An arginine next to the N-terminus stands out at this site, a long, positively charged side chain in a loop beside a largely helical surface. It belongs to the target, a DUF6455 domain-containing protein from Alphaproteobacteria, and the binder is an antibody Fv. All structures and binding outcomes here are computed predictions, not measurements.

Target sequence: MRWIDRLNERAELMGRMMETIGALNAAPHGMLAASELRLAAHRCLNCRQAEECLSWLDTHAGGADAAPDLCPNAALFADWKTRL

Starting design: VH: QVQLVQSGAEVKKPGASVKVSCKASGYTFLLGSIHWVRQAPGQGLEWMGTINVFSGKTNYAQKFQGRVSMTRDTSTSTVYMELSSLRYEDTAVYYCARSQLLVQLLLGGNAPILLHYWGQGTLVTVSS VL: QSVLTQPASVSGSPGQSITISCTGTSSYIGENNPVSWYQQHPGKAPKLMIYEVFQRPSGVSSRFSGSKSGNTASLTISGLQAEDEADYYCFSANSNGQLVFGGGTKLTVL

Predicted complex (target, then binder):
């Protein structure tokens, strides 16, 4: 897989995770910084559990309250949810 | 399944304005940029501008500065392009297209802009 | 007129290879500028065929290849097929974030 294709795949996976758990709800109110998105994306790019993440997302399409423990951004996303 | 669904065809008189909508689904709306590209009959593709959906910041093609406005509504996952002071030469199909914001944040200013997903196009006809 | 210059048309017979050129200034097709190519069939939205000069997205045939030399990018289609008949646009950006398509090239398969 080409480097840029991997970046796009991981970016889409991260976006899907954040939407599934409601982690972006603060963003329209200006409460999330671009540097925080970059940090989360960097962690997701380096994550070795992308297949497990995808499987979890497929079984939680209706939503979830928190990211699974396998997610390197679980604590960060939990913090983002508290900002409303 | 990423979808960009645009509003229907419009007929306008010279001097009027048009506002075309682009409703996104199947991806995280806030983590994208939306680009507007038009194509006059028998002509090539022409980039008009880009809106960063996360920040709401816009970058317009120099040719359209002062006539184009791009906005987003995060509650409806919709981007709008408004073109004012319409002329006969503004008759075209107007497309919205999406690029990934997070790749751009990671790679900075040298990031490739990849327009994988396009709306169906909206015909705007300017006629008396 | 676009700052990226493409031939207005090219043609070839099935099975042949053809090349479409895209020439610009160093601010658009310089050493480090990524160049992309889009295919557009009549009445359809464009489809990304090549990015970063020579990379193919998933699902694009290996018959499509790209290259760049100096201020000219090239799209080559080998083993030409009837469905390759379409318009082709190169695409780039300058350092100020201005995006540009080439003027387009109509490919006819005879």
């Amino acid at each position: 897989m080409r480097w840029i294709d991997r970046l796009n795949e991981r970016a889409e996976l991260m976006g899907r995770m954040m939407e599934t758990i409601g982690a972006l709800n603060a963003a329209p109110h200006g409460m999330l910084a671009a540097s925080e998105l970059r940090l989360a994306a960097h962690r997701c790019l380096n994550c070795r559990q992308a297949e497990e993440c995808l499987s979890w997302l497929d079984t939680h399409a209706g939503g979830a309250d928190a990211a699974p423990d396998l997610c390197p951004n679980a604590a960060l996303f939990a913090d983002w949810k508290t900002r409303l | 399944q990423v979808q960009l669904v645009q509003s229907g065809a419009e007929v306008k008189k010279p001097g009027a304005s048009v506002k075309v909508s682009c409703k996104a689904s199947g991806y995280t709306f806030l983590l994208g940029s939306i680009h507007w590209v038009r194509q006059a009959p028998g002509q090539g593709l022409e980039w008009m501008g880009t809106i960063n959906v996360f920040s709401g910041k816009t970058n317009y093609a120099q040719k359209f500065q002062g006539r184009v406005s791009m906005t987003r509504d995060t509650s409806t996952s919709t981007v709008y392009m408004e073109l004012s002071s319409l002329r006969y030469e503004d008759t075209a199909v107007y497309y919205c297209a999406r690029s990934q914001l997070l790749v751009q944040l990671l790679l900075g200013g040298n990031a490739p802009i990849l327009l994988h997903y396009w709306g169906q196009g909206t015909l705007v006809t300017v006629s008396s | 007129q676009s700052v990226l210059t493409q031939p207005a048309s090219v043609s070839g017979s099935p099975g042949q290879s053809i090349t479409i050129s895209c020439t610009g200034t160093s601010s658009y097709i310089g050493e480090n500028n990524p160049v992309s190519w889009y295919q557009q069939h009549p009445g359809k939205a464009p489809k990304l065929m090549i990015y970063e000069v020579f990379q193919r997205p998933s699902g694009v045939s290996s018959r499509f290849s790209g290259s760049k030399s100096g201020n000219t990018a090239s799209l080559t289609i080998s083993g030409l097929q009837a469905e390759d008949e379409a318009d082709y646009y190169c695409f780039s950006a300058n350092s100020n974030g201005q995006l540009v398509f080439g003027g387009g090239t109509k490919l006819t398969v005879l």

Numbering is sequential along each chain. Initially, heavy-chain CDR-H3 lays leucines and a valine against target L7, A11, M14, L37 and A41, while CDR-H1 and CDR-H2 cover the area around target L24, P28 and L32. The light chain meets target R2, I4 and D5. Each step alters the parent sequence, the best design so far, and is judged against it.

## Step 1: Two CDR-H3 positions

Once heavy-chain V103I and L107S are made, the predicted interaction with the target is undermined. I103 touches target L7 and N8 just as valine did, but the small, polar S107 gives up the leucine's contact with target L7. Losing that nonpolar cover is a plausible cause. The parent sequence stays.

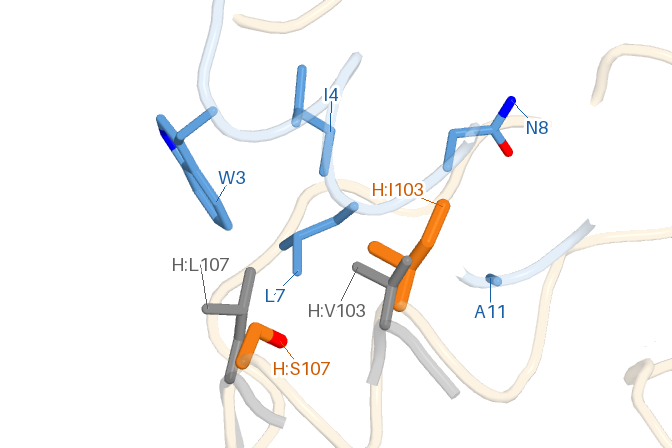
Heavy-chain V103I and L107S near target L7 and N8, with old side chains gray, new ones orange and target residues blue. Here and below, any dashes link polar atoms that lie close in one sampled model; the text follows the consensus of the predictions, so the two can differ.

## Step 2: Three regions at once

Carrying heavy-chain L30S and L102W with light-chain Y51K, the modelled complex appears far less stable. Previously, L30 lay against target P28, L102 against target A11, M14 and L37, and framework Y51 against target I4 and D5. The variant cannot be placed reliably, so crowding by tryptophan or lost nonpolar contact remains conjecture. All three are discarded.

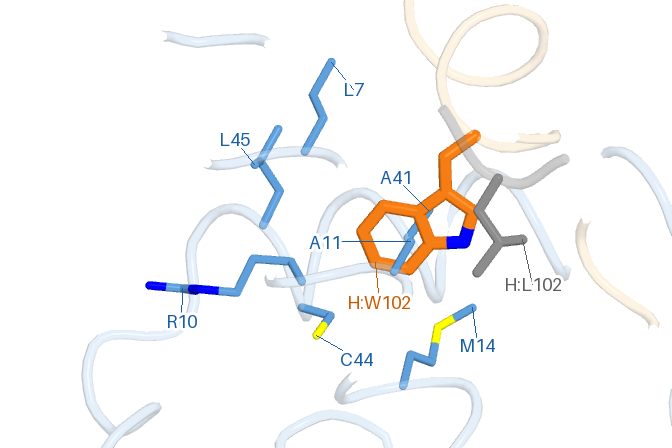
Heavy-chain L102W near target A11, M14 and A41.

## Step 3: A pair of amides

Heavy-chain L107N and light-chain E52Q may render the binder less potent, by prediction, than the parent sequence. N107 leaves target L7 and only grazes W3, while Q52 loses a marginal contact with target I4. Both polar replacements at position 107 abandon target L7, suggesting that a hydrophobic side chain suits it. Neither change is kept.

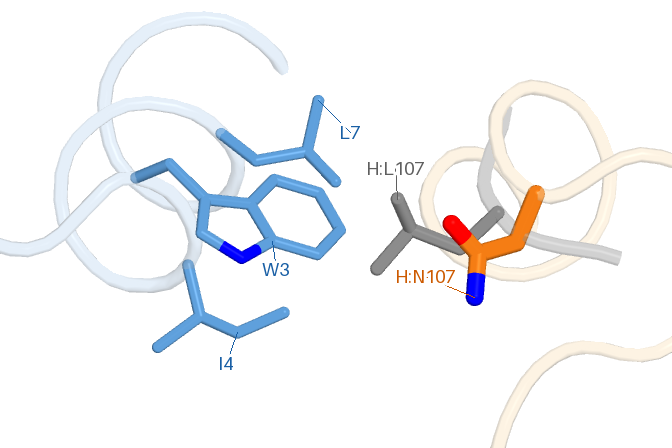
Heavy-chain L107N near target W3, I4 and L7.

## Step 4: CDR-H3 base and CDR-L2

Carrying heavy-chain H116D and light-chain P57Y, the binder is predicted to be much stronger. Proline made no lasting contact, whereas Y57 rests on target I4, hydrogen-bonds to target N8 and forms a backbone hydrogen bond with target R2. Tyrosine's ring and hydroxyl suit such mixed surroundings.

Position 116 makes no steady contact before or after, so Y57 is the likelier contributor, although it is not tested alone. The gain comes despite losing the salt bridge from heavy-chain R98 to target E12. Both changes enter the parent sequence.

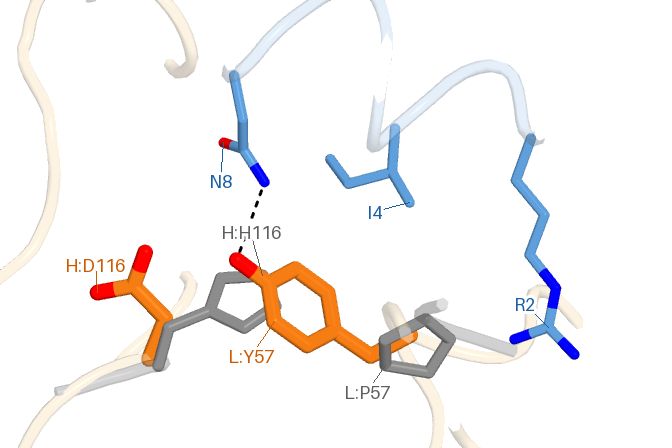
Light-chain P57Y and heavy-chain H116D with target R2, I4 and N8, the old binder overlaid on the new pose.

## Step 5: Three heavy-chain leucines

The modelled interface after heavy-chain L31G, L106F and L114D is far less stable. In the parent sequence, L31 contacts target L24, L106 spans target L7, A41 and H42, and L114 brushes target I4. No trustworthy pose emerges for the variant, leaving the individual effects unknown. The three leucines stay.

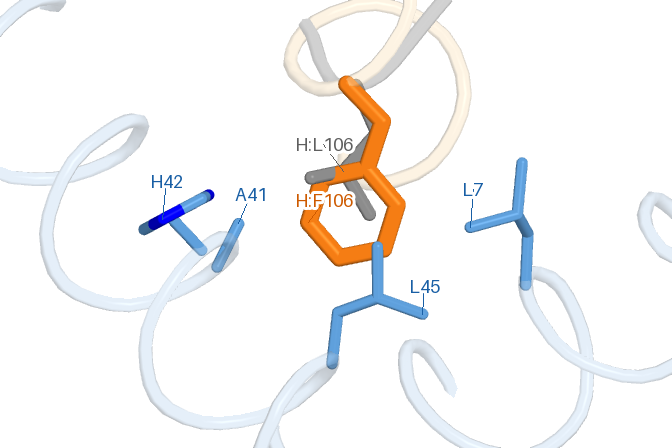
Heavy-chain L106F near target L7, A41, H42 and L45.

## Step 6: Side-chain size in CDR-H3

Once heavy-chain L105V and L106Y and light-chain S58T are made, the computed interaction is undermined. The shorter V105 retains target R38 but no longer reaches L37. Y106 trades target L7, A41 and H42 for L45 alone. T58 preserves the hydrogen bond to target D5, so poorer CDR-H3 packing seems the likelier explanation. Nothing carries forward.

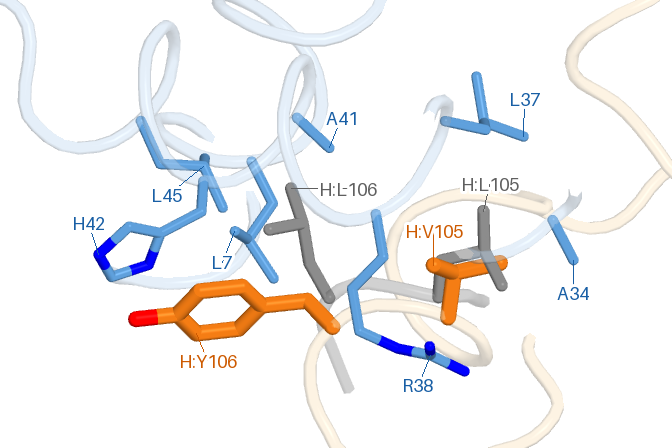
Heavy-chain L105V and L106Y near target L7, L37, R38, A41 and L45.

## Step 7: An isomer and a charge

Carrying heavy-chain L102I and light-chain R56L, the predicted complex appears more stable. I102 keeps target A11 and M14 but lets go of L37. R56 had placed a positive charge near target R2, and L56 now lies against that arginine instead. Relief of repulsion may explain the gain, though the two changes are not separated. Both join the parent sequence.

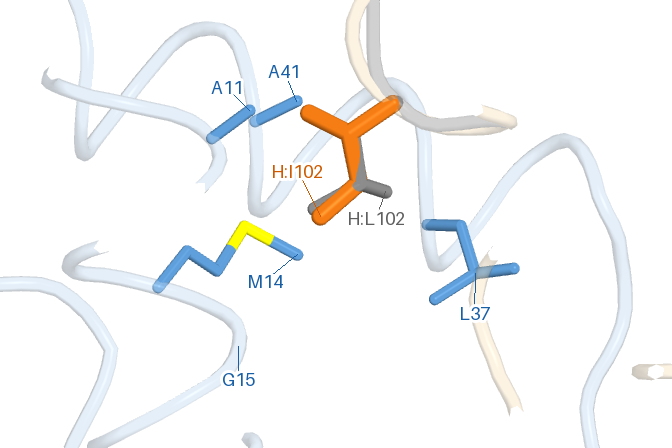
Heavy-chain L102I near target A11, M14 and L37.

## Step 8: Two rings and an alanine

Heavy-chain L31F and L106A with light-chain L56F may render the binder far less potent, according to the prediction. F31 adds target M14 and G15 to its contacts with M18 and L24. However, A106 loses target L7 and H42, F56 leaves target R2, and the whole pose shifts. Extra contacts in one place need not improve the overall fit. The changes are dropped.

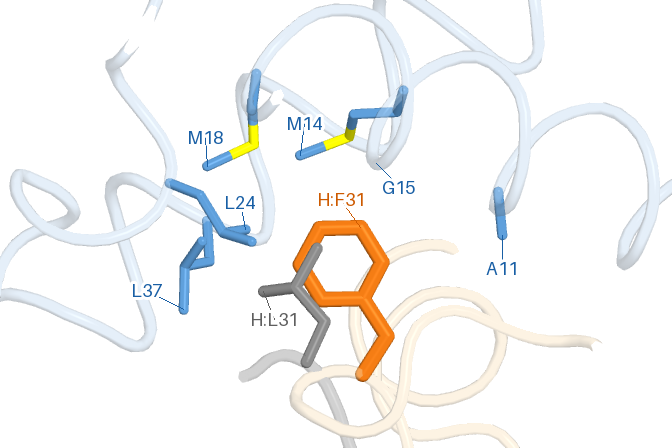
Heavy-chain L31F near target M14, G15, M18 and L24.

## Step 9: CDR-H2 and CDR-H3

Carrying heavy-chain F54L and S99A, the binder is expected to be about as strong as the parent sequence. L54 touches target H29 in place of the ring's contacts with A27, L32 and L37. Position 99 has no steady contact either way. The phenylalanine's packing therefore looks dispensable, but the parent sequence is retained.

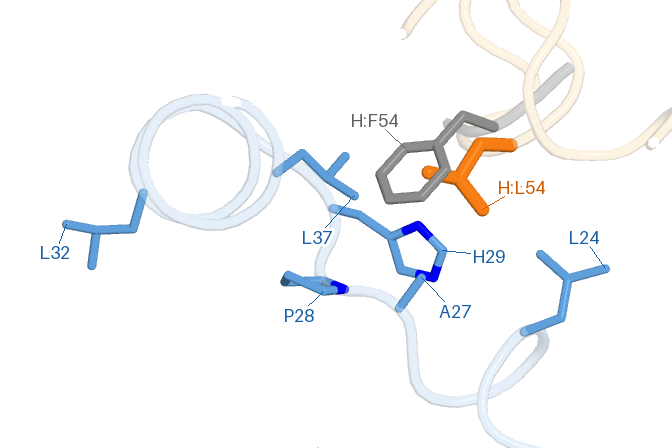
Heavy-chain F54L near target A27, H29, L32 and L37.

## Step 10: An arginine and a hydroxyl

The predicted interface after heavy-chain L31R and light-chain Y57F is far less stable. R31 brings charge to a position that contacted target M18 and L24, while F57 lacks the hydroxyl available to bond with target N8. Either could matter, but without a dependable pose the new contacts cannot be read. Both are set aside.

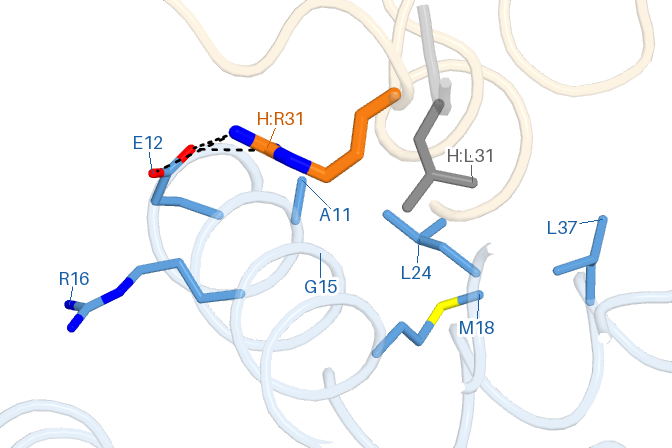
Heavy-chain L31R near target M18 and L24.

## Step 11: Two tryptophans and a lysine

Once heavy-chain F54W and L106K and light-chain Y57W are made, the modelled interaction is severely undermined. W54 keeps the old contacts, adds target L24 and hydrogen-bonds to the backbone of target L32. Yet K106 withdraws from target A41, H42 and L45, touching only W3 and L7, and W57 loses the bond to target N8. These losses plausibly outweigh the additions, and the parent sequence stands.

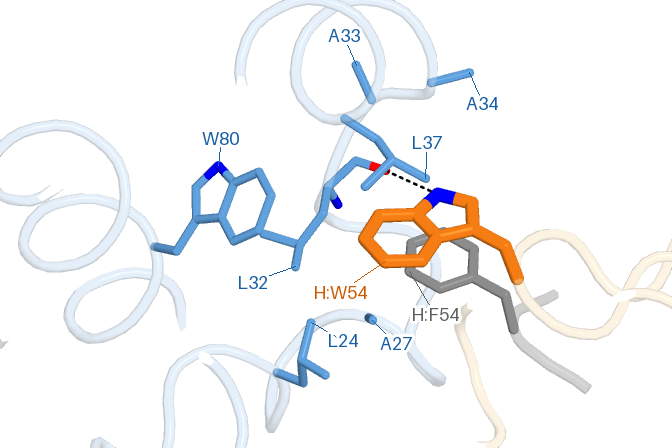
Heavy-chain F54W near target L24, A27, L32 and L37.

## Step 12: CDR-H1 and CDR-L2

Carrying heavy-chain L30W and light-chain Y57E, the computed complex appears far less stable. W30 keeps target L24 but exchanges P28 for M18 and L37, and the pose moves. E57 only skims target R2, losing the tyrosine's packing and both hydrogen bonds. An opposite charge near that arginine seems no substitute for them. Neither change survives.

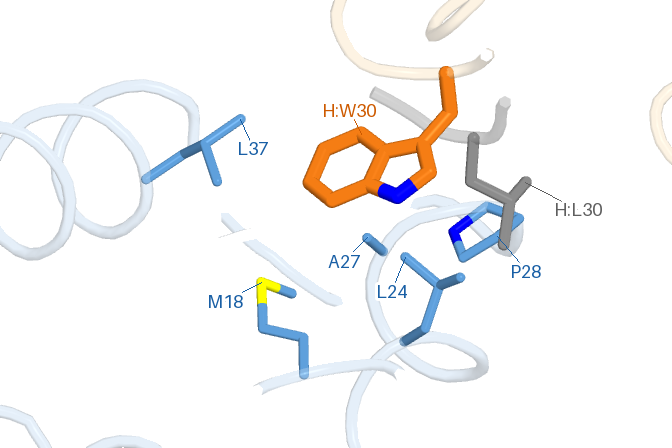
Heavy-chain L30W near target M18, L24, P28 and L37.

## Step 13: An alanine and an aspartate

Heavy-chain L30A and light-chain S58D may render the binder less potent in the prediction. A30 still touches target L24 but falls short of P28. S58 hydrogen-bonded to target D5, whereas D58 sets one negative charge beside another. Reduced packing and repulsion are both reasonable causes. The parent sequence is unchanged.

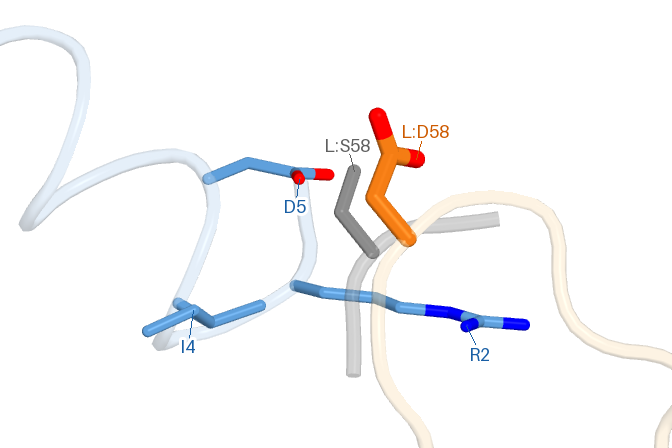
Light-chain S58D near target R2, I4 and D5.

## Step 14: Aromatics to leucine

Carrying heavy-chain F54L and light-chain Y51L, the binder is predicted to be weaker. L54 retains only a faint touch on target A27, and L51 leaves target I4 to graze W3. Light-chain L56 also loses its packing on target R2, and Y57 its backbone bond there. Since F54L was tolerated in step 9, suspicion falls on Y51L. Both are discarded.

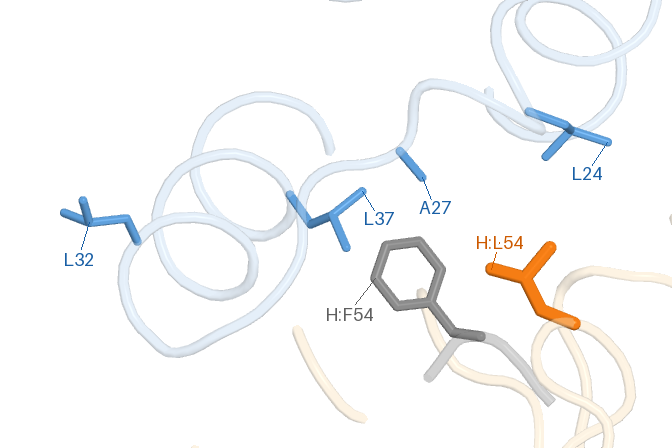
Heavy-chain F54L near target A27, L32 and L37.

## Step 15: Three smaller side chains

The modelled interface after heavy-chain F54L, Q100S and P112G is more stable. L54 keeps target A27 but releases L32 and L37. S100 gives up a hydrogen bond to target N8 and just brushes A11, and position 112 has no steady contact before or after. Heavy-chain T28 newly touches target L24, but the contacts do not really explain the gain. All three enter the parent sequence.

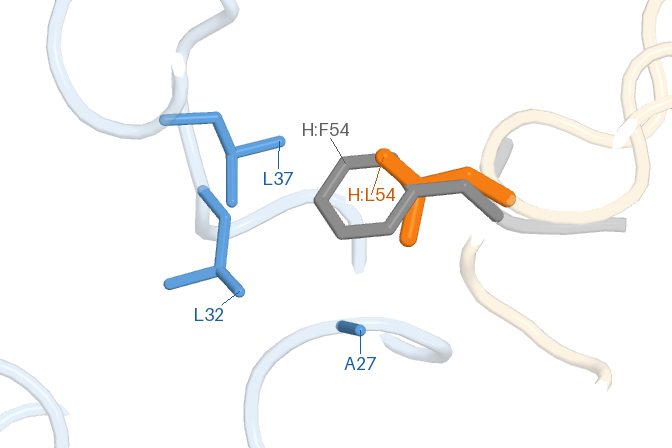
Heavy-chain F54L with target A27, L32 and L37.

## Step 16: CDR-H3 and the light-chain framework

Once heavy-chain S100P and light-chain Y51R are made, the predicted interaction is greatly undermined. P100 loses the slight touch on target A11, and R51 no longer contacts target I4. As in step 14, light-chain Y57 loses its backbone bond to target R2, hinting that Y51 supports this region. Proline may also distort CDR-H3. Neither is kept.

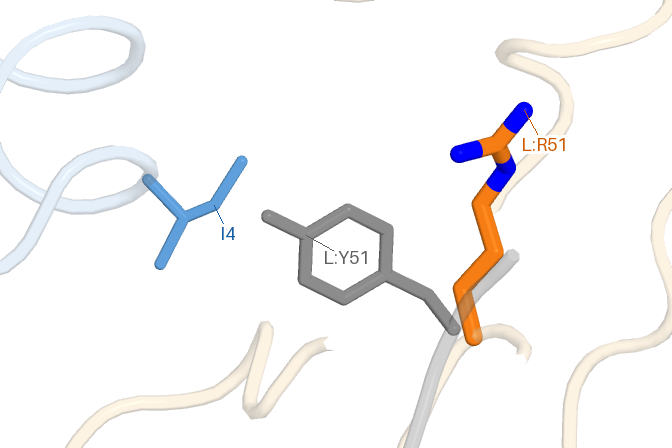
Light-chain Y51R near target I4.

## Step 17: Two charges and a tyrosine

Carrying heavy-chain Y27K and L114Y with light-chain L56E, the modelled complex appears far less stable. K27 engages target E19, L24 and N25, where tyrosine had no steady contact. Y114, replacing a leucine that grazed target I4, hydrogen-bonds to target N8, while E56 swaps packing on target R2 for a bond to W3. Light-chain Y57 loses target I4 and N8, perhaps displaced by Y114. The parent sequence stays.

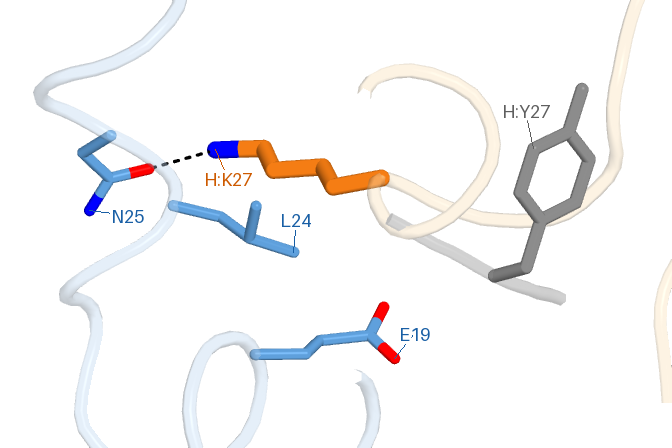
Heavy-chain Y27K near target E19, L24 and N25, with the old binder overlaid on the new pose.

## Step 18: An acid and two conservative swaps

Heavy-chain Y27F and L106D with light-chain L56I may render the binder far less potent, as computed. Position 27 remains without steady contact, and I56 rests on target R2 as leucine did. D106 keeps target L7 but loses A41, H42 and L45. A short, charged side chain on this largely nonpolar patch is the likeliest cause. These changes are dropped.

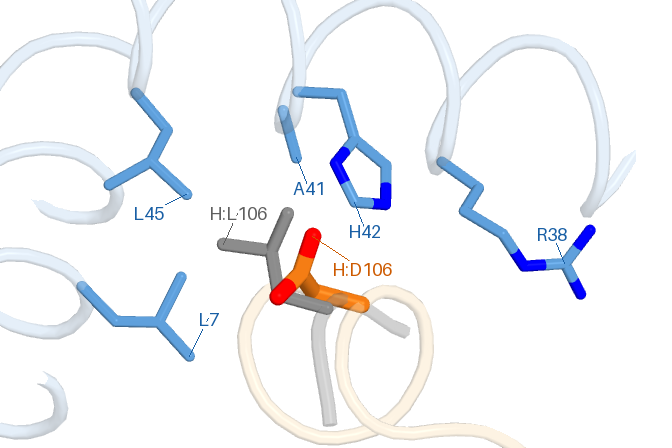
Heavy-chain L106D near target L7, A41, H42 and L45.

## What the target wants

The best design comes from step 15 and is predicted to bind far better than the start. It carries heavy-chain F54L, Q100S, L102I, P112G and H116D, plus light-chain R56L and P57Y.

Final design: VH: QVQLVQSGAEVKKPGASVKVSCKASGYTFLLGSIHWVRQAPGQGLEWMGTINVLSGKTNYAQKFQGRVSMTRDTSTSTVYMELSSLRYEDTAVYYCARSSLIVQLLLGGNAGILLDYWGQGTLVTVSS VL: QSVLTQPASVSGSPGQSITISCTGTSSYIGENNPVSWYQQHPGKAPKLMIYEVFQLYSGVSSRFSGSKSGNTASLTISGLQAEDEADYYCFSANSNGQLVFGGGTKLTVL

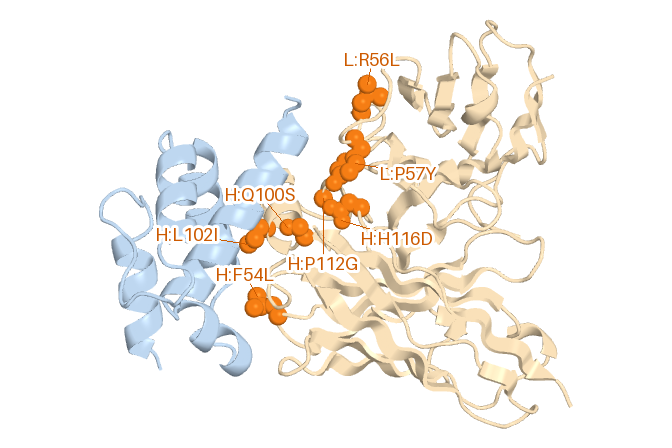
The final complex, with the target pale blue, the binder pale orange and side chains that differ from the start as orange spheres.

On the helices, the predictions favor medium-sized aliphatic side chains. Heavy-chain I102 covers target A11 and M14, V103 and L107 meet target L7, L105 lies on target L37 and R38, and L106 spans target L7, A41, H42 and L45. Heavy-chain L30 and L31 cover target L24, with L30 also reaching P28. Position 54 does not appear to need a ring.

At the target's N-terminal end, they favor light-chain tyrosines at 51 and 57 against target I4, with Y57 also bonding to target R2 and N8. Light-chain position 56 suits a leucine against target R2, and 58 a small hydroxyl-bearing residue beside target D5.

They disfavor like charges beside target R2 or D5, polar residues at heavy-chain 107, and replacing heavy-chain L106 or either of those light-chain tyrosines. Because every step combines changes, these preferences are inferences from the contacts and from recurring patterns.